User: How does a small helical protein grip a stretch of β-strands and loops where charged side chains sit among greasy ones? The target is a DUF2796 domain-containing protein from a Gammaproteobacteria bacterium.

Target sequence: MLTLLASAAVTAEQAHVHGSGEVNVAVDEEEVLVELRLTAADAFGFEHAPGDERQHRHVQRVAELLADPARLFTLSPAAECVARASDVDVPWLHDDDNSDPHTRSSGKAHGPAETAAARDHHDEEEHRDVHAEYHFDCGQPKRLRAIDVRVFERLPSVQRLRAQFVTAQRQGVVALTPDYHRLDL

Starting minibinder: SEEIERENERKLRELKDLINEYAGKLSPAAVRQLRRMYQFARGIGNEELKRLYIKYAEYVLKKKLAKQ

Predicted starting complex, target first:
């Protein structure tokens, strides 16, 4: 039983780079930009194209969640922020675009020597990542002190987010986790 | 990462040039806002965050011009 302590001590995200989701925040006067980037493993709990109806429905459910920023981010209530726009890009809702060329996992033991890696390398990462951008407009911007990141409670596969932020006063980087999910601006 | 930096620098030069080109068609307040946004973008150290903000600044410029 305790031989499994290694698995608990090595949280999968930190050991495998899969727990390297990002939240990027820019505050400019009354406007707040929030960008969320997650790997498929963090967003869905798997990193391959959905292989059955249950996995397809799960991808759809995650996409619906990501379209609702109020469930993912709570900006200081006193700042009176309103979401103005969302742009959400979830993989495998566009599988017919190019049949994600990397859905067969990265374990290709016999692939051709190059596999067109130069071009597909960039597309590969974009096709597997979840990307969302949110724009908020705050009626009382001077009262914006923090963003409570609720991604961890909504997407349990996400165990760590690298939060990067910039305001007119300062810039910083903060590691967020389920136990420490408040980004102080 | 090096490619992102180069693209950000290119986009910033383009943004600056567009603000100057269209300054006569924008209100003085809009010009001041866009120039402040340009300077703010230059000060962003993280290249992914800079990319996000530049994209936003481009959107604001287009929106201000459309109100003409």
């Amino acid at each position: 039983m305790l031989t499994l302590l290694a698995s608990a001590a090595v949280t999968a995200e930190q050991a495998h780079v899969h727990g390297s989701g990002e939240v990027n925040v820019a505050v400019d006067e009354e406007e707040v930009l929030v960008e969320l980037r997650l790997t498929a493993a963090d967003a869905f709990g798997f990193e391959h194209a959905p292989g059955d109806e249950r996995q397809h429905r799960h991808v759809q459910r995650v996409a619906e969640l990501l379209a609702d920023p109020a469930r993912l981010f709570t900006l200081s209530p006193a700042a009176e922020c309103v979401a103005r726009a969302s742009d959400v890009d979830v993989p495998w809702l566009h599988d017919d675009d190019n049949s994600d060329p990397h859905t067969r996992s990265s374990g290709k033991a016999h692939g051709p020597a190059e596999t067109a890696a130069a071009r597909d390398h960039h597309d590969e990462e974009e096709h597997r990542d979840v990307h969302a951008e949110y724009h908020f407009d705050c009626g009382q911007p001077k009262r914006l002190r923090a963003i409570d990141v609720r991604v961890f409670e909504r997407l349990p596969s996400v165990q760590r987010l690298r939060a990067q932020f910039v305001t007119a006063q300062r810039q910083g980087v903060v590691a967020l986790t389920p136990d420490y999910h408040r980004l102080d601006l | 990462s090096e490619e992102i930096e180069r693209e950000n620098e290119r986009k910033l030069r383009e943004l600056k040039d567009l603000i100057n080109e269209y300054a006569g068609k924008l209100s003085p307040a809009a010009v001041r806002q866009l120039r402040r946004m340009y300077q703010f973008a230059r000060g962003i150290g993280n290249e992914e965050l800079k990319r996000l903000y530049i994209k936003y600044a481009e959107y604001v410029l287009k929106k201000k011009l459309a109100k003409q």

Reply: It has to cover nonpolar surface without stranding charges away from water or a partner. The site includes the target's Leu33 and Val166, along with Asp28, Glu29, Glu31, Glu35 and Arg37. Every structure and binding effect discussed here is predicted by computation, not measured.

User: Each candidate is built on the best design so far, the incumbent, and compared with it. The first changes leucine 49 to proline and arginine 51 to histidine. In the binder's third helix, Leu49 rests against the target's Asn24, Val25 and Gln164 through Val166, while Arg51 pairs with its Glu35.

Reply: The predicted effect is negative, and no reliable binding arrangement emerges. Proline may disrupt the helix, and histidine is mostly uncharged, so either could be responsible.

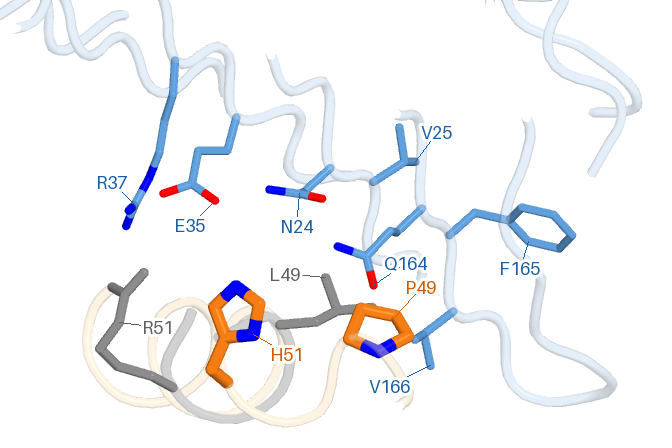
Leucine 49 to proline and arginine 51 to histidine near the target's Asn24, Glu35 and Val166, with old side chains gray, new ones orange and target residues blue. Throughout, dashed lines are the polar contacts of just the one model drawn; the discussion ignores those that don't recur across predictions.

User: What about phenylalanine 40 to isoleucine with leucine 49 to valine? Phe40, in the second helix, covers the target's Val166, Thr167 and Ala168.

Reply: This too has a negative predicted effect, leaving the binder's placement uncertain. Both replacements are smaller and β-branched, which may cost contact and helix stability.

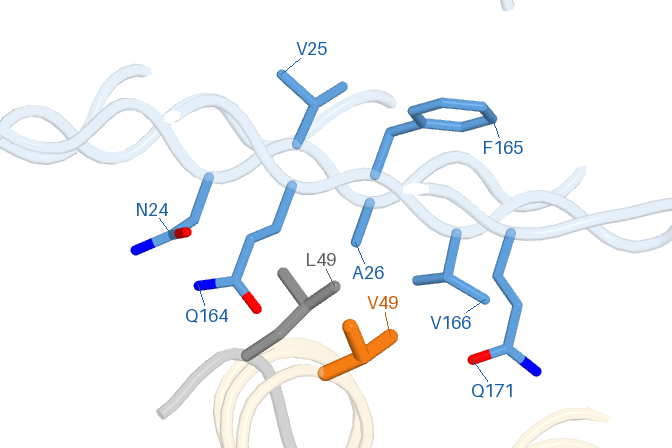
Leucine 49 to valine beside the target's Asn24, Val25 and Val166.

User: And phenylalanine 40 to leucine alone, over that same patch?

Reply: The effect is predicted to be negative, again without a trustworthy complex. Leucine is greasy and suits helices, so the broad aromatic ring is probably what is missed.

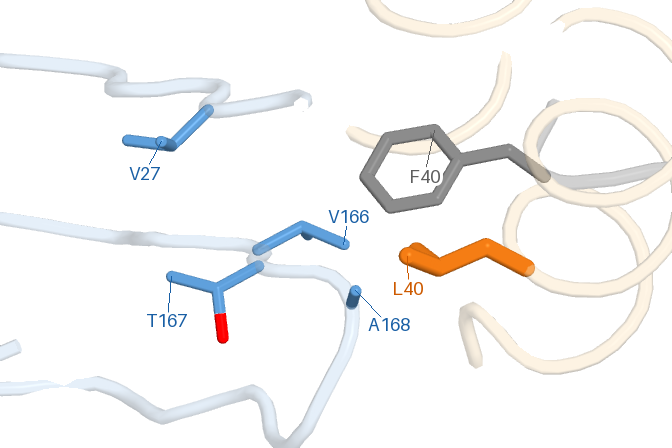
Phenylalanine 40 to leucine beside the target's Val166, Thr167 and Ala168.

User: Next come glycine 43 to serine and leucine 52 to glutamate. Gly43's backbone hydrogen-bonds to the target's Gln171, and Leu52 lies against its Asn24, Leu33, Glu35 and Glu133.

Reply: The predicted effect is strongly negative, and the binder finds no definite position. A carboxylate among those glutamates would plausibly be repelled, though serine might also distort the end of the second helix.

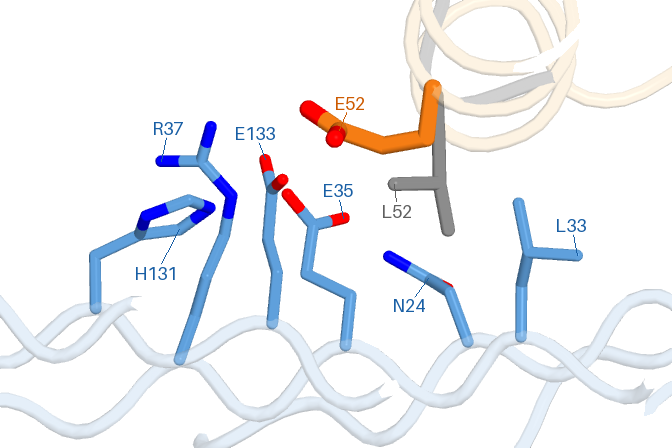
Leucine 52 to glutamate, overlaid on the incumbent's pose, near the target's Leu33, Glu35 and Glu133.

User: How about arginine 51 to lysine with tyrosine 53 to arginine? Arg51 has its salt bridge to the target's Glu35, and Tyr53 leans on and hydrogen-bonds to its Asp28.

Reply: Together they have a negative predicted effect. Arg53 touches the target's Ala26 and pairs with Asp28 and Glu31, but Lys51 loses Glu35 while staying near the target's positive Arg37. Hydrogen bonds to the target's Gln171 and Glu31 also disappear, so the losses seem to outweigh the gains.

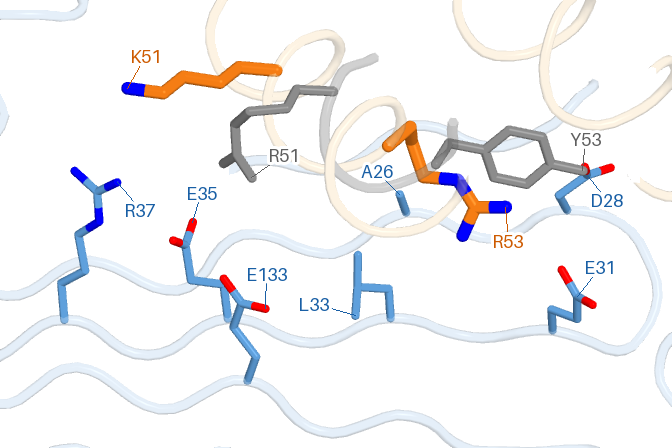
Tyrosine 53 to arginine and arginine 51 to lysine near the target's Asp28, Glu31, Glu35 and Arg37.

User: Suppose phenylalanine 40 to leucine is joined by leucine 49 to glutamine. Both original residues touch the target's Val166.

Reply: A large negative effect is predicted, with no dependable fit. Leu40 alone costs less, suggesting that a polar amide at 49 adds a penalty on this partly greasy surface.

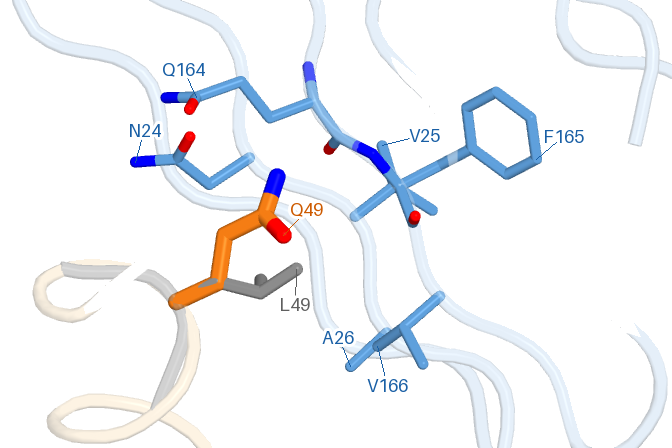
Leucine 49 to glutamine, overlaid on the incumbent's pose, near the target's Val25, Phe165 and Val166.

User: What does glutamate 48 to arginine do? Glu48, early in the third helix, forms a salt bridge with the target's Arg37.

Reply: The predicted effect is neutral, so the incumbent stays. Arg48 pairs with the target's Glu22 but sits near Arg37, and Gly43 loses its bond to the target's Gln171. With both charges nearby, either sign apparently finds a partner.

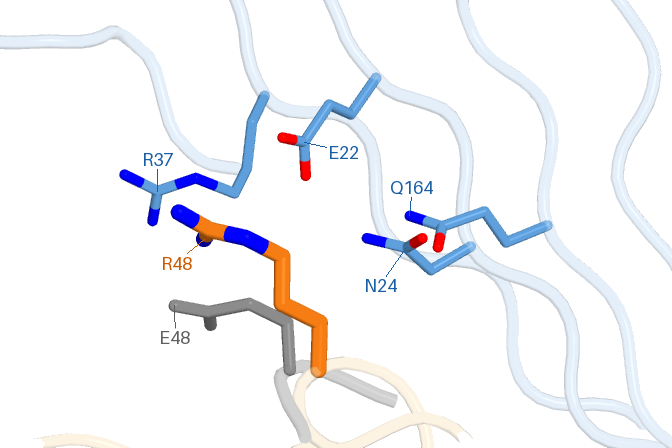
Glutamate 48 to arginine near the target's Glu22 and Arg37.

User: And arginine 36 to leucine? From the second helix, Arg36 forms salt bridges with the target's Asp28 and Glu29.

Reply: Here the predicted effect is negative, and the docking becomes uncertain. Leucine offers those acids neither charge nor hydrogen bonds, which likely explains it.

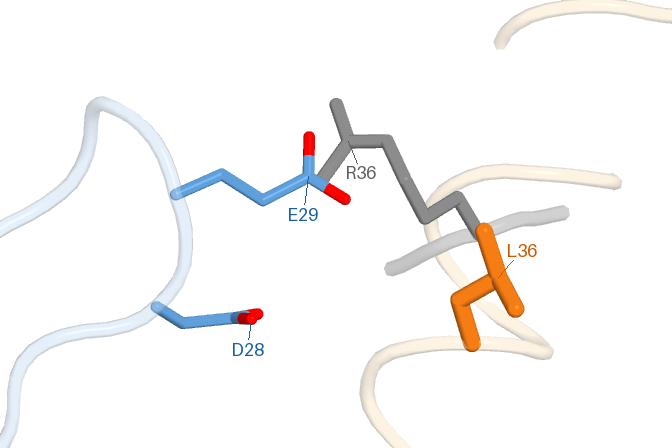
Arginine 36 to leucine beside the target's Asp28 and Glu29.

User: Another candidate combines arginine 51 to leucine with leucine 52 to isoleucine. Both original residues contact the target's Glu35, and Leu52 also meets its Leu33.

Reply: Their predicted effect is negative, with no well-defined complex. The lost charge or isoleucine's different branching could be to blame; the pair cannot tell us which.

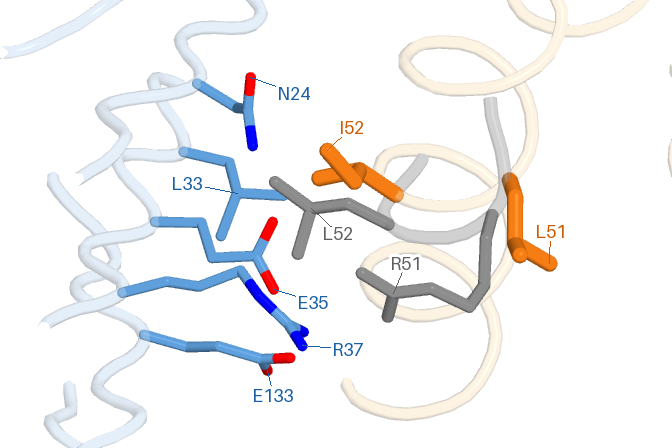
Leucine 52 to isoleucine and arginine 51 to leucine near the target's Leu33, Glu35 and Arg37.

User: What of lysine 55 to methionine? Lys55, in the third helix, pairs with the target's Glu133.

Reply: Essentially no effect is predicted, and the change is not kept. Met55 lies against Glu133, while the binder's backbone bonds to the target's Gln171 vanish. The salt bridge seems dispensable, perhaps because nonpolar contact compensates.

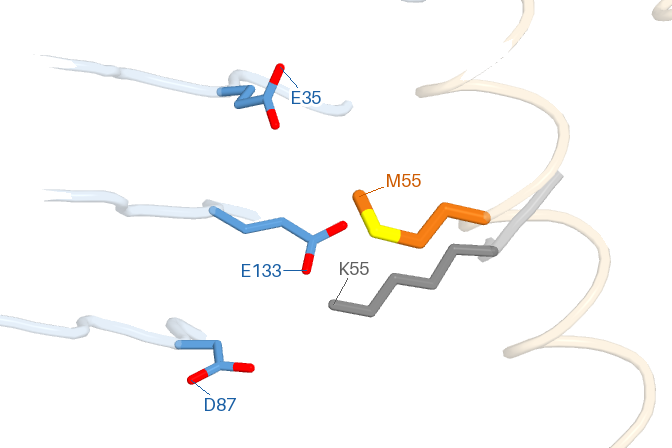
Lysine 55 to methionine near the target's Glu35 and Glu133.

User: Now take lysine 55 to methionine together with glutamine 33 to arginine. The binder's Gln33, in the second helix, has no lasting contact with the target.

Reply: The predicted effect is positive, and this candidate becomes the incumbent with both changes. Arg33 forms salt bridges with the target's Asp28, Glu29 and Glu31 and hydrogen-bonds to Asp28's backbone. Met55 again touches Glu133. Since methionine alone is neutral, the gain probably comes from arginine engaging that acidic cluster.

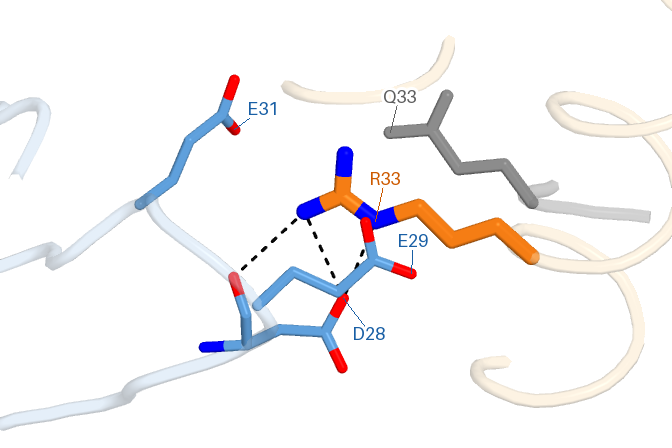
Glutamine 33 to arginine beside the target's Asp28, Glu29 and Glu31.

User: What about isoleucine 4 to methionine with phenylalanine 40 to tyrosine? Ile4, in the first helix, makes no regular target contact, and Phe40 now touches the target's Val166 and Ala168.

Reply: A positive effect is predicted, so both changes enter the incumbent. Tyr40 contacts the target's Val166 and Thr167 and hydrogen-bonds to Thr167's backbone, while Arg33 trades the target's Glu31 for Glu30. Keeping the ring and adding a hydroxyl is a plausible explanation, but Met4, though still unengaged, cannot be ruled out.

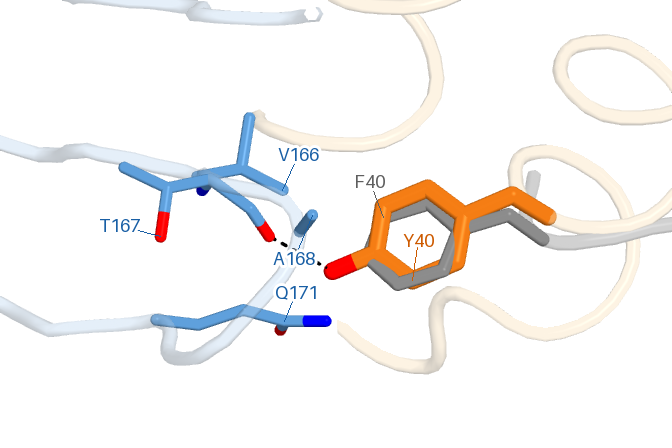
Phenylalanine 40 to tyrosine near the target's Val166, Thr167 and Ala168.

User: And isoleucine 44 to arginine? Ile44, in the loop between the second and third helices, only grazes the target's Val166 and Gln171.

Reply: The predicted effect is sharply negative, and no credible complex forms. Such light contacts do not explain that; perhaps isoleucine supports the binder's own turn.

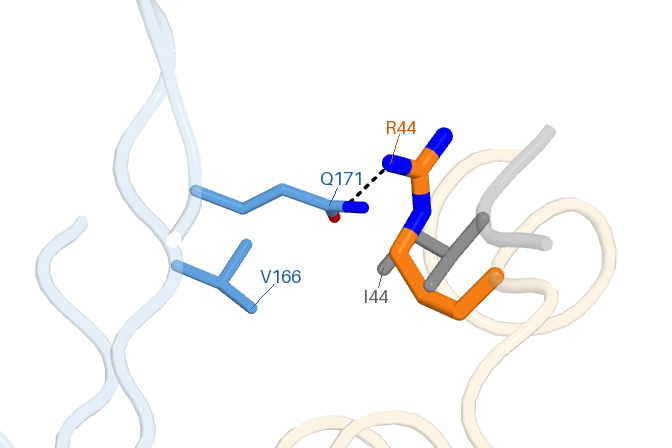
Isoleucine 44 to arginine near the target's Val166 and Gln171.

User: Consider arginine 36 to lysine with glutamate 48 to aspartate. Arg36 pairs with the target's Asp28 and Glu29, and Glu48 pairs with its Arg37, near Glu22 and Glu35.

Reply: Although both charges are conserved, the predicted effect is large and negative. Lys36 holds no stable contact, Asp48 switches to the target's Arg162, and the binder's Arg33 and Met55 lose contacts too. Reach and hydrogen-bond geometry may matter, though neither change is isolated.

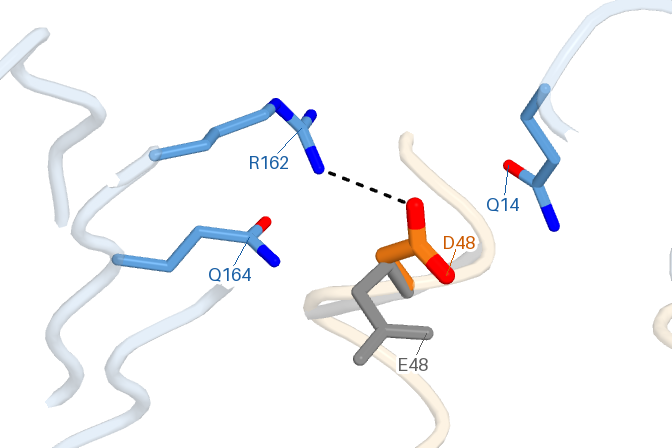
Glutamate 48 to aspartate, with the old binder overlaid on the new pose, near the target's Arg162 and Gln164.

User: How does tyrosine 56 to leucine fare? Tyr56, in the third helix, contacts the target's Ala26, Val27, Asp28, Glu31 and Leu33, and hydrogen-bonds to the backbones of Asp28 and Glu31.

Reply: Its predicted effect is strongly positive, making it the incumbent. Leu56 touches the same residues without those hydrogen bonds. Meanwhile, Tyr53 regains a hydrogen bond to the target's Asp28, and Tyr40 reaches its Ala168. The smaller side chain may let both helices settle more snugly.

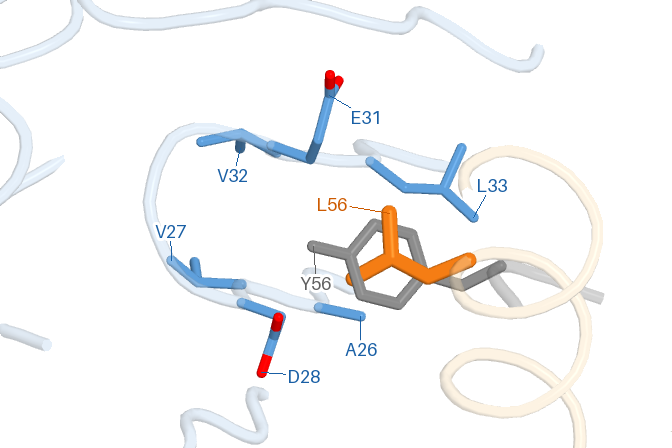
Tyrosine 56 to leucine beside the target's Ala26, Val27, Asp28, Glu31 and Leu33.

User: Which design is best overall, and what does this target want?

Reply: The best carries Met4, Arg33, Tyr40, Met55 and Leu56. It is predicted to bind far better than the start, with a confidently modelled interface.

Final sequence: SEEMERENERKLRELKDLINEYAGKLSPAAVRRLRRMYQYARGIGNEELKRLYIMLAEYVLKKKLAKQ

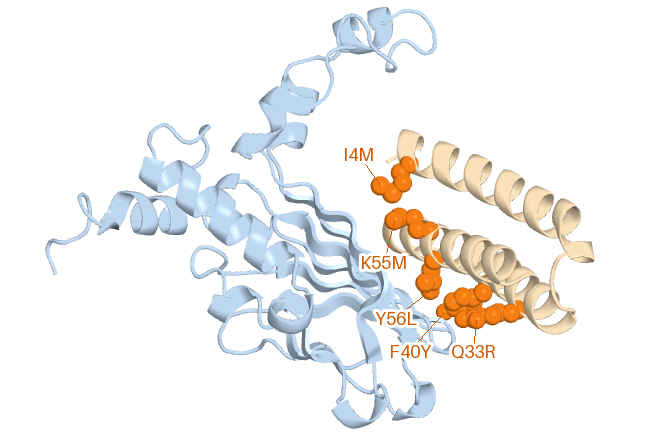
The final complex, with the target pale blue, the binder pale orange and side chains that differ from the start as orange spheres.

The predictions favor arginines at binder positions 33 and 36, facing the target's acidic Asp28 to Glu30, and an aromatic ring at 40, preferably tyrosine, over its Val166 to Ala168. Along the target's strands they favor leucine at binder position 56 and keeping Leu49 and Leu52. Arg51 and Tyr53, partners of the target's Glu35 and Asp28, also look worth keeping, although the evidence for 49, 51, 52 and 53 comes only from paired changes.

Binder position 48 tolerates glutamate or arginine, and 55 lysine or methionine. The predictions argue against aliphatic replacements at 36 or 40, arginine at 44, and probably polar side chains at 49 or 52. They also caution against assuming that a shorter side chain of the same charge will do the same job.